Designing a minibinder against a bacterial LexA repressor DNA-binding domain-containing protein

How does a small helical protein cover a surface that is both oily and polar? This site on a bacterial LexA repressor DNA-binding domain-containing protein mixes hydrophobic side chains, which favor burial, with charged groups and loop backbone, which need water or a polar partner.

The target sequence is: MAENLEKPGVPQPARQFTTKQGQYLAFIYNYTAINGRPPSEADMQRYFRTAPPNVHDMILRLDEGGWIERTPGQARSIRVLVPPEELPVLKA

The starting 64-residue binder is: MTEEEYRRRIARNSRSNLRALIEHYREFTDDEEKRRRYASLLEKYPDPDSDPEDLLAELREVVA

Co-folded model of the target and the binder:
């Protein structure tokens, strides 16, 4: 965990995402790579075992942070803007 | 860190992420055939440093 502090040779985002935000970003990226389309909010509710308002609020925070692109009101429209090599490892 | 070590870490992270989703799908699927296929993928690709593309390609076939 401490080893991911210093990556001077890798571009840093203007704001660092939190540990929980990183888990969502990694999930969205890998889900999309596997399924050929982004996850729905229900897919995220299932994976993270959390309620719909929590997922929705997280998506808004990720959008505000500039780490995703999406079309409000359109399902499965989330695209991760963080380079894949900067994404954390998903927790089991 | 050397370029080779960096690439190995990226591959390991990618493979770890795919394995995490495979475990998730295995736990929640009602399809026993898919459950067996997920378990088989985990056994087939044990090397954390190998290129994750082979695992990803086979996983895509199972989820389809």
């Amino acid at each position: 965990m401490a080893e991911n502090l210093e990556k001077p040779g890798v571009p840093q985002p203007a704001r660092q995402f939190t540990t929980k935000q990183g888990q969502y970003l990694a999930f969205i990226y890998n889900y999309t790579a596997i399924n050929g389309r982004p996850p729905s909010e229900a897919d995220m509710q299932r994976y993270f075992r959390t309620a719909p308002p929590n997922v929705h609020d997280m998506i808004l925070r990720l959008d505000e942070g500039g780490w995703i692109e999406r079309t409000p009101g359109q399902a499965r429209s989330i695209r991760v803007l963080v380079p894949p090599e900067e994404l954390p490892v998903l927790k089991a | 860190m050397t370029e080779e070590e960096y690439r190995r870490r990226i591959a390991r992270n990618s493979r770890s992420n795919l394995r995490a989703l495979i475990e998730h799908y295995r736990e929640f699927t009602d399809d026993e055939e898919k459950r067996r296929r997920y378990a088989s993928l985990l056994e087939k690709y044990p090397d954390p440093d190998s290129d994750p593309e082979d695992l990803l390609a086979e996983l895509r076939e199972v989820v389809a």

Every structure and binding effect described here is computed, not measured. Each step makes substitutions in the template, the best binder so far.

1. True or false: would L21->I cost the binder some of its binding? False; it is predicted to gain binding. In the binder's first helix, leucine rests against the target's F27, N30 and I34. Isoleucine keeps those neighbors and also reaches the target's L90, and this added nonpolar contact may explain the gain. I21 enters the template.

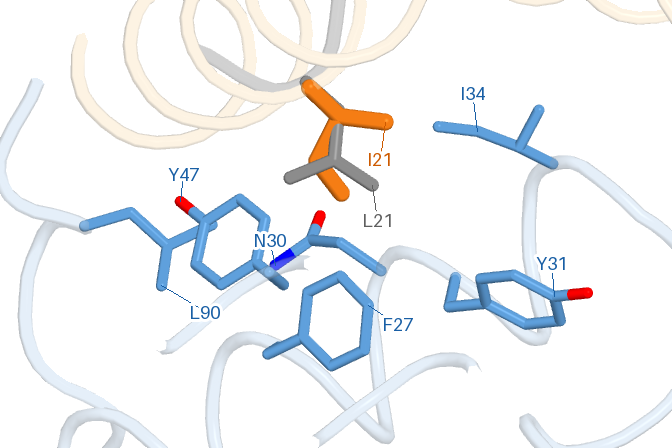
L21->I beside target F27, N30, I34 and L90, with the old side chain gray, the new one orange and target residues blue. Dashes in these pictures mark polar contacts in a single prediction; the text goes by what most predictions agree on, which may be fewer bonds.

2. Plainly, do N13->Y and L59->I help or harm binding? They harm it badly, by prediction. Position 13 in the first helix still meets the target's V89, and position 59 in the third still meets the target's I34. These unchanged partners do not explain the loss, and neither substitution can be blamed alone. Both are dropped.

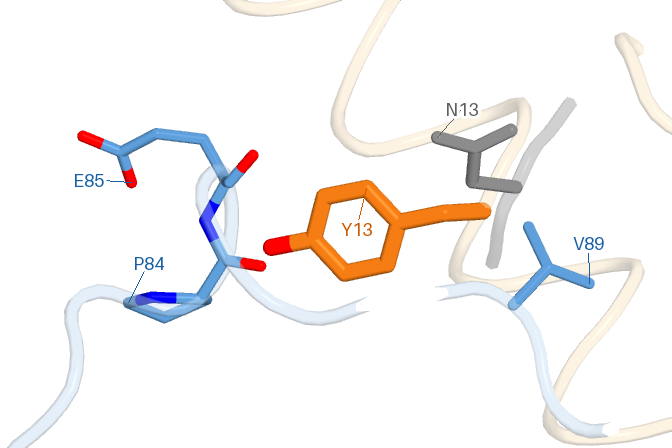
N13->Y beside target P84, E85 and V89.

3. How do M1->E and I10->L look for binding? Promising: predicted binding improves. Position 1, at the binder's tip, has no lasting target contact in either form. L10 lies against the target's E85 as isoleucine does, while the binder's Y6 loses its contact with E85. The contacts offer no clear reason for the gain, but both substitutions join the template.

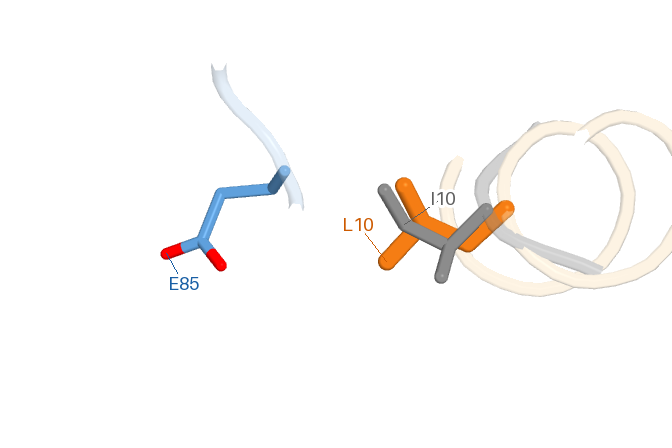
I10->L beside target E85.

4. Is it true that N13->K, S14->K, E23->R and D31->S would cost some binding? No; modelled binding increases. K13 keeps asparagine's contact with the target's V89 and adds hydrogen bonds to the backbone of target E85 and L87. The binder's N17 gains a backbone bond to target P88 and leaves target N30. R23 only grazes the target's A92, and positions 14 and 31 stay off the interface. Lysine's long reach toward backbone carbonyls is a plausible cause, though it is not tested alone. All four are carried forward.

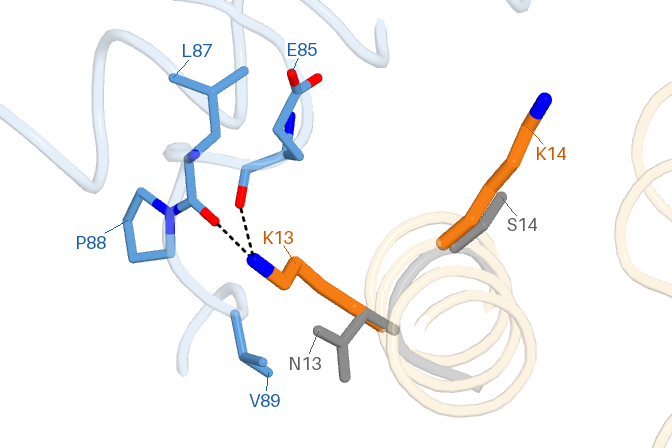
N13->K and S14->K with target E85, L87, P88 and V89.

5. Do N17->D and Y25->H help the binder or harm it? They greatly harm predicted binding. N17 bonds to the target backbone at P88 and L90; aspartate keeps the L90 bond but trades P88 and V89 for the target's N30. H25 retains tyrosine's bond to target N35 and adds contact with target Y31, while the binder's K13 loses its E85 bond. Aspartate's side chain cannot donate a hydrogen bond, which may matter beside this loop, though histidine could share the blame. The template stays.

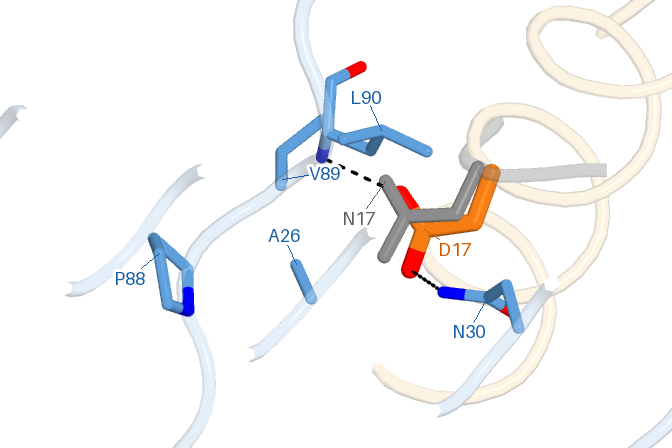
N17->D with target N30, P88, V89 and L90.

6. What is the outlook for R26->K and F28->H? Unremarkable, with predicted binding about the same. Position 26 makes no steady target contact either way. F28, late in the first helix, leans on the target's R46 and R49, and histidine gives up that packing, which suggests it is worth little. Neither substitution is kept.

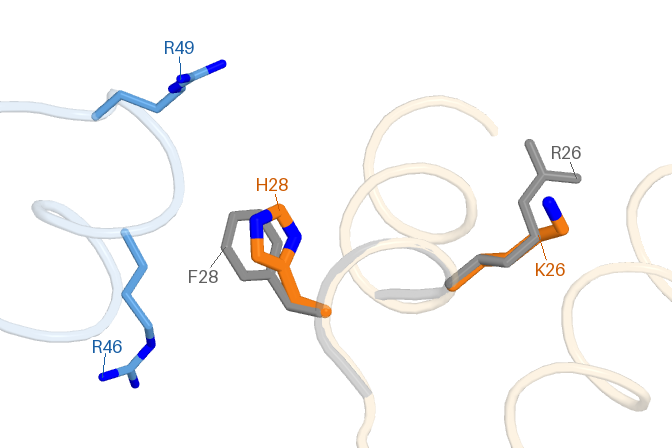
F28->H and R26->K with target R46 and R49.

7. True or false: would E27->S and F28->A weaken binding? False; binding is expected to hold roughly level. The smaller side chains lose both E27's salt bridge to the target's R49 and F28's packing against target R46 and R49. Water may compete well for these charged groups, leaving little benefit in pairing them. With no gain, the template is unchanged.

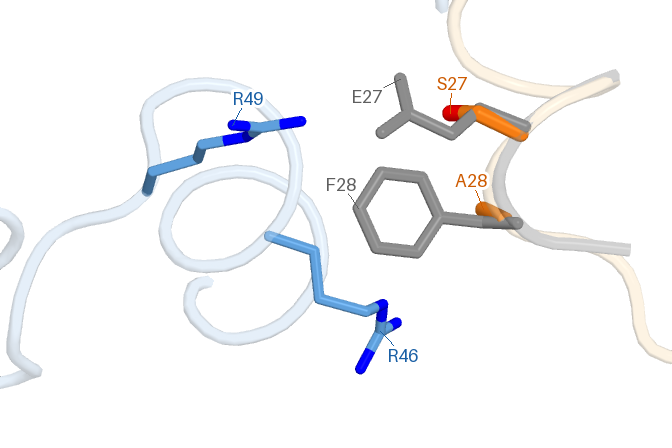
F28->A and E27->S with target R46 and R49.

8. Put simply, does L59->Y help or harm? It harms, and the predicted loss is large. Tyrosine keeps leucine's contact with the target's I34 and even adds a hydrogen bond to target N35. Elsewhere, however, the binder's N17 loses target P88 and V89, and its A20 loses target L90. A bulky ring in the third helix probably shifts how the first helix meets the target's loop. L59 stays.

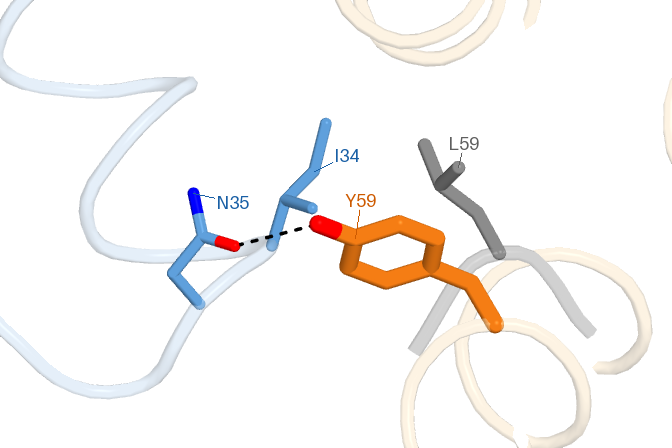
L59->Y beside target I34 and N35.

9. How do L18->K, E27->Y, F28->Y and R60->A look? Very poor; computed binding deteriorates sharply. In the template, L18 and R60 flank the target's I34, R60 bonds to the backbone of target A33, and E27 and F28 meet target R49. The variant cannot be placed reliably, so its contacts are unknown. Since positions 27 and 28 tolerate trimming in step 7, suspicion falls on the charge beside I34 and the missing arginine. None is kept.

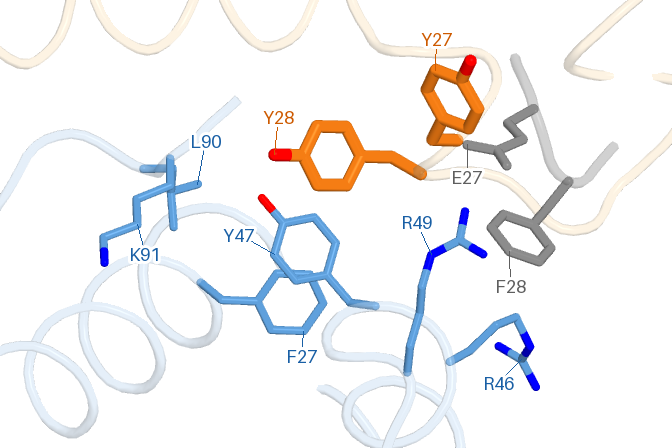
F28->Y and E27->Y, laid onto the template's pose, with target R46, Y47 and R49.

10. Is it true that V63->F would cost binding? True, much of the predicted binding is lost. Near the end of the third helix, phenylalanine touches the target's I34 just as valine does. Yet the binder's A20 parts from target L90, and its N17 settles against target N30. As in step 8, extra bulk beside I34 may disturb the fit elsewhere. V63 remains.

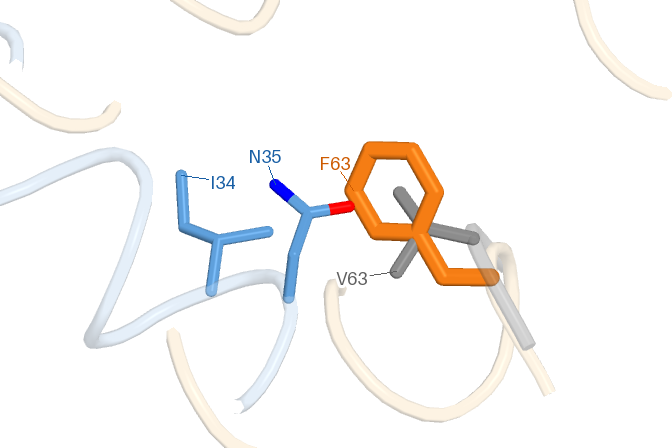
V63->F beside target I34 and N35.

11. Are Y25->L and V63->I a help or a harm? A severe harm, in the prediction. L25 loses tyrosine's hydrogen bond to the target's N35 and finds no steady replacement. I63 still meets target I34, but the binder's R60 no longer rests on that residue, and its N17 loses the bond to target P88. Removing the ring at 25, crowding at 63, or both could be responsible. The pair is discarded.

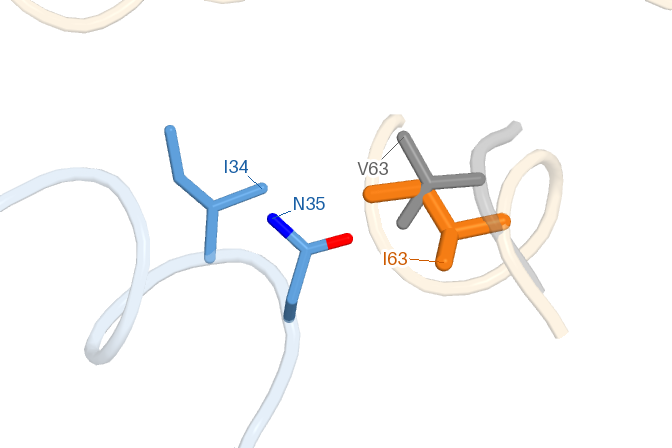
V63->I beside target I34 and N35.

12. How does binding fare with S16->W, R23->V, H24->Y and V63->L? Poorly; it is predicted to fall steeply. W16 lies against target V89, which serine only brushes, and Y24 keeps histidine's contacts with target R46 and Y47 while bonding to target D43. New backbone bonds also link binder K13 to target P84 and binder R60 to target I34. Against that, L63 scarcely reaches I34, V23 leaves target A92, and the binder's L10 and N17 lose contacts with target E85, P88 and V89. The additions apparently cannot offset the disrupted fit, and the template stands.

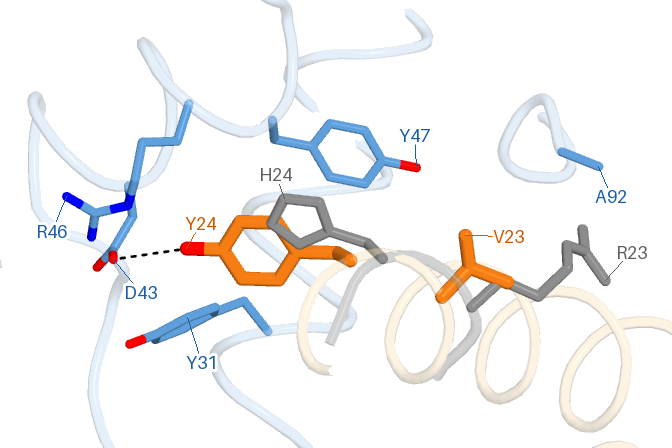
H24->Y and R23->V with target D43, R46, Y47 and A92.

13. True or false: would K13->Y, R23->I, H24->I and R60->M reduce binding? True, and the modelled loss is large. No trustworthy bound arrangement emerges, so only the old contacts can be read. K13 and R60 bond to the target's backbone, H24 rests on target R46 and Y47, and R23 skims target A92. Replacing these polar side chains with greasier ones may remove important anchors. Tyrosine at 13 also appears in step 2, but never alone. All four are dropped.

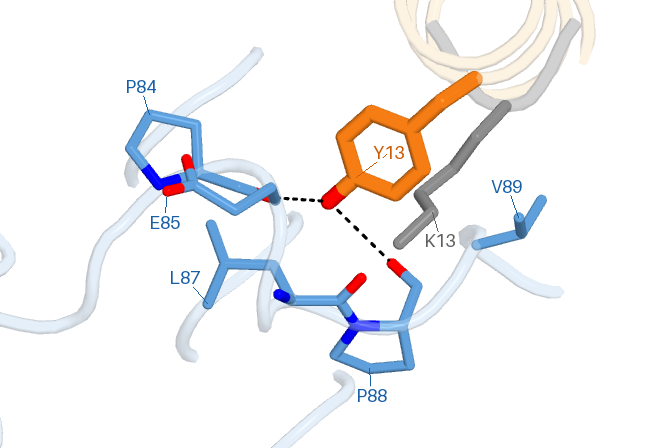
K13->Y with target E85, L87, P88 and V89.

14. Plainly, do L10->M, I21->L, Y25->F and F28->H help or harm? Neither, really: predicted binding is about the same. M10 keeps the contact with target E85. L21 meets all of isoleucine's partners, this time including L90, plus the target's Y31 and Y47. F25 exchanges the bond to target N35 for packing against Y31 and I34, and H28 keeps target R46 but not R49. The binder's N17 loses its P88 bond, so broader hydrophobic packing may be balancing lost hydrogen bonds. The template is retained.

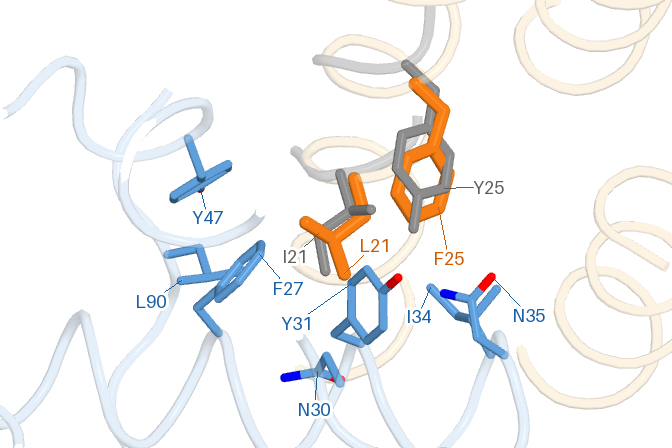
I21->L and Y25->F with target F27, Y31, I34, N35, Y47 and L90.

15. How do K13->Q, S16->E, L18->I and I21->V look for binding? Poor; expected binding declines. Q13 still touches the target's V89 but lacks lysine's backbone bonds, and E16, like serine, hardly meets V89. I18 loosens the contact with target I34, while the shorter V21 keeps I34 and loses target F27, N30 and L90. The binder's N17 also drops its P88 bond. Thinner packing and a looser hold on the loop probably both contribute. None is adopted.

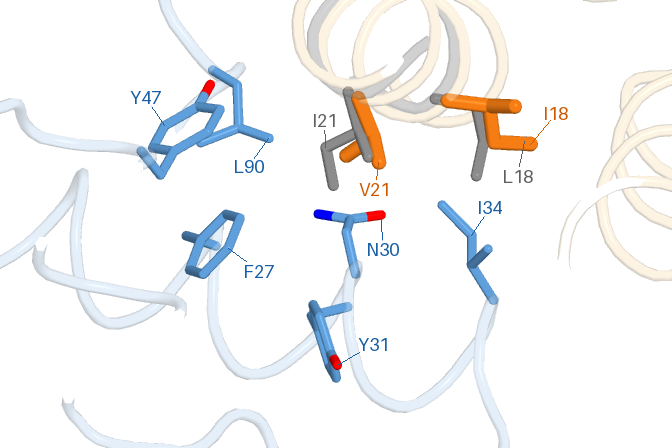
I21->V and L18->I with target F27, N30, I34 and L90.

16. Is it true that Y25->F alone would cost binding? No; predicted binding is essentially retained. Without the hydroxyl, the bond to the target's N35 disappears, but the ring settles against target Y31 and the binder's V63 picks up contact with N35. That hydrogen bond seems replaceable by packing. The template keeps Y25.

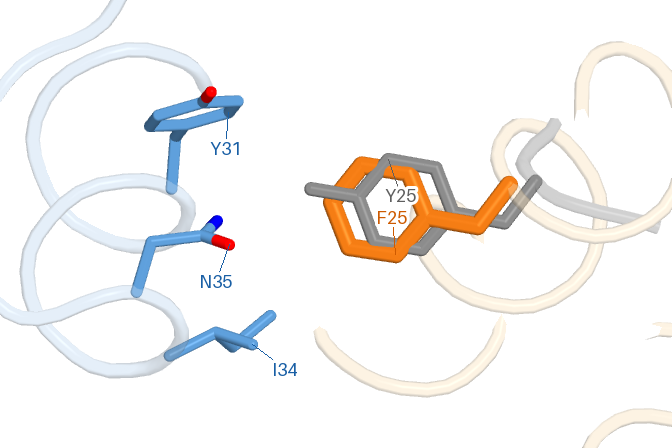
Y25->F beside target Y31, I34 and N35.

17. Do L10->V, I21->E, E27->Q and F28->Y help or harm? They harm computed binding severely. V10 nearly loses the target's E85, and Q27 gives up the salt bridge to target R49, although Y28 forms a hydrogen bond to that arginine. E21 has the same neighbors as isoleucine but puts a carboxylate among the target's nonpolar F27, I34 and L90. Stripping water from that charge is the likeliest cost, though it is not isolated. The substitutions are rejected.

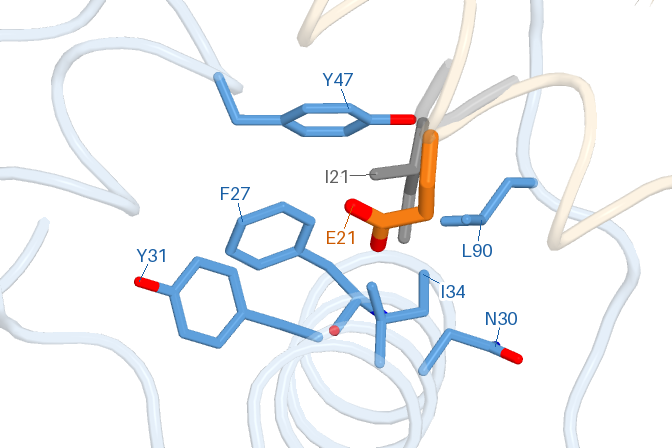
I21->E with target F27, N30, I34 and L90.

Which design is best overall? It is the template from step 4, which carries M1->E, I10->L, N13->K, S14->K, L21->I, E23->R and D31->S. It is predicted to bind far better than the start, with a confidently modelled interface.

Its sequence is: ETEEEYRRRLARKKRSNLRAIIRHYREFTDSEEKRRRYASLLEKYPDPDSDPEDLLAELREVVA

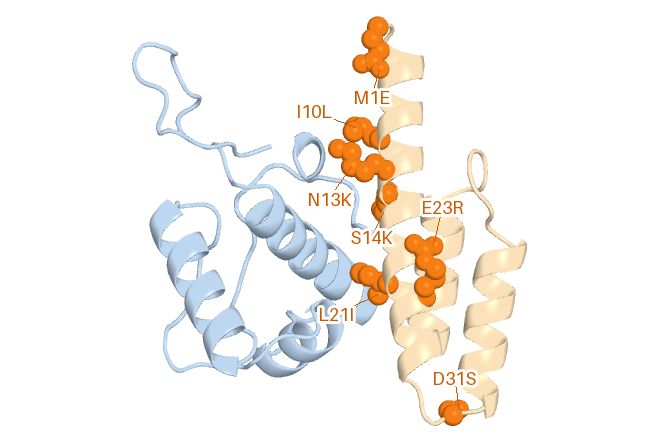
The final complex, with the target pale blue, the binder pale orange and side chains that differ from the start as orange spheres.

What does this target want from a binder? The predictions favor a snug nonpolar collar around the target's I34, built from the binder's L18, I21, L56, L59 and V63. Position 21 does best with a hydrophobic side chain that also reaches target F27 and L90: isoleucine, or leucine in some surroundings. The predictions also favor hydrogen-bond donors facing the target's backbone, with K13 at target E85 and L87, N17 at P88 and L90, and R60 at A33. The binder's L10, A20 and H24 add packing around these anchors. At binder position 25 either tyrosine or phenylalanine serves, and positions 27 and 28 can be small.

What should be avoided? The clearest predicted penalties come from aromatic bulk at binder positions 59 and 63. Combined substitutions also argue, less firmly, against charge at 18 or 21, a shorter side chain at 21, aspartate at 17 and tyrosine at 13. Overall, the predictions favor preserving the fit around the target's I34 and its terminal loop over adding hydrogen bonds that disturb it.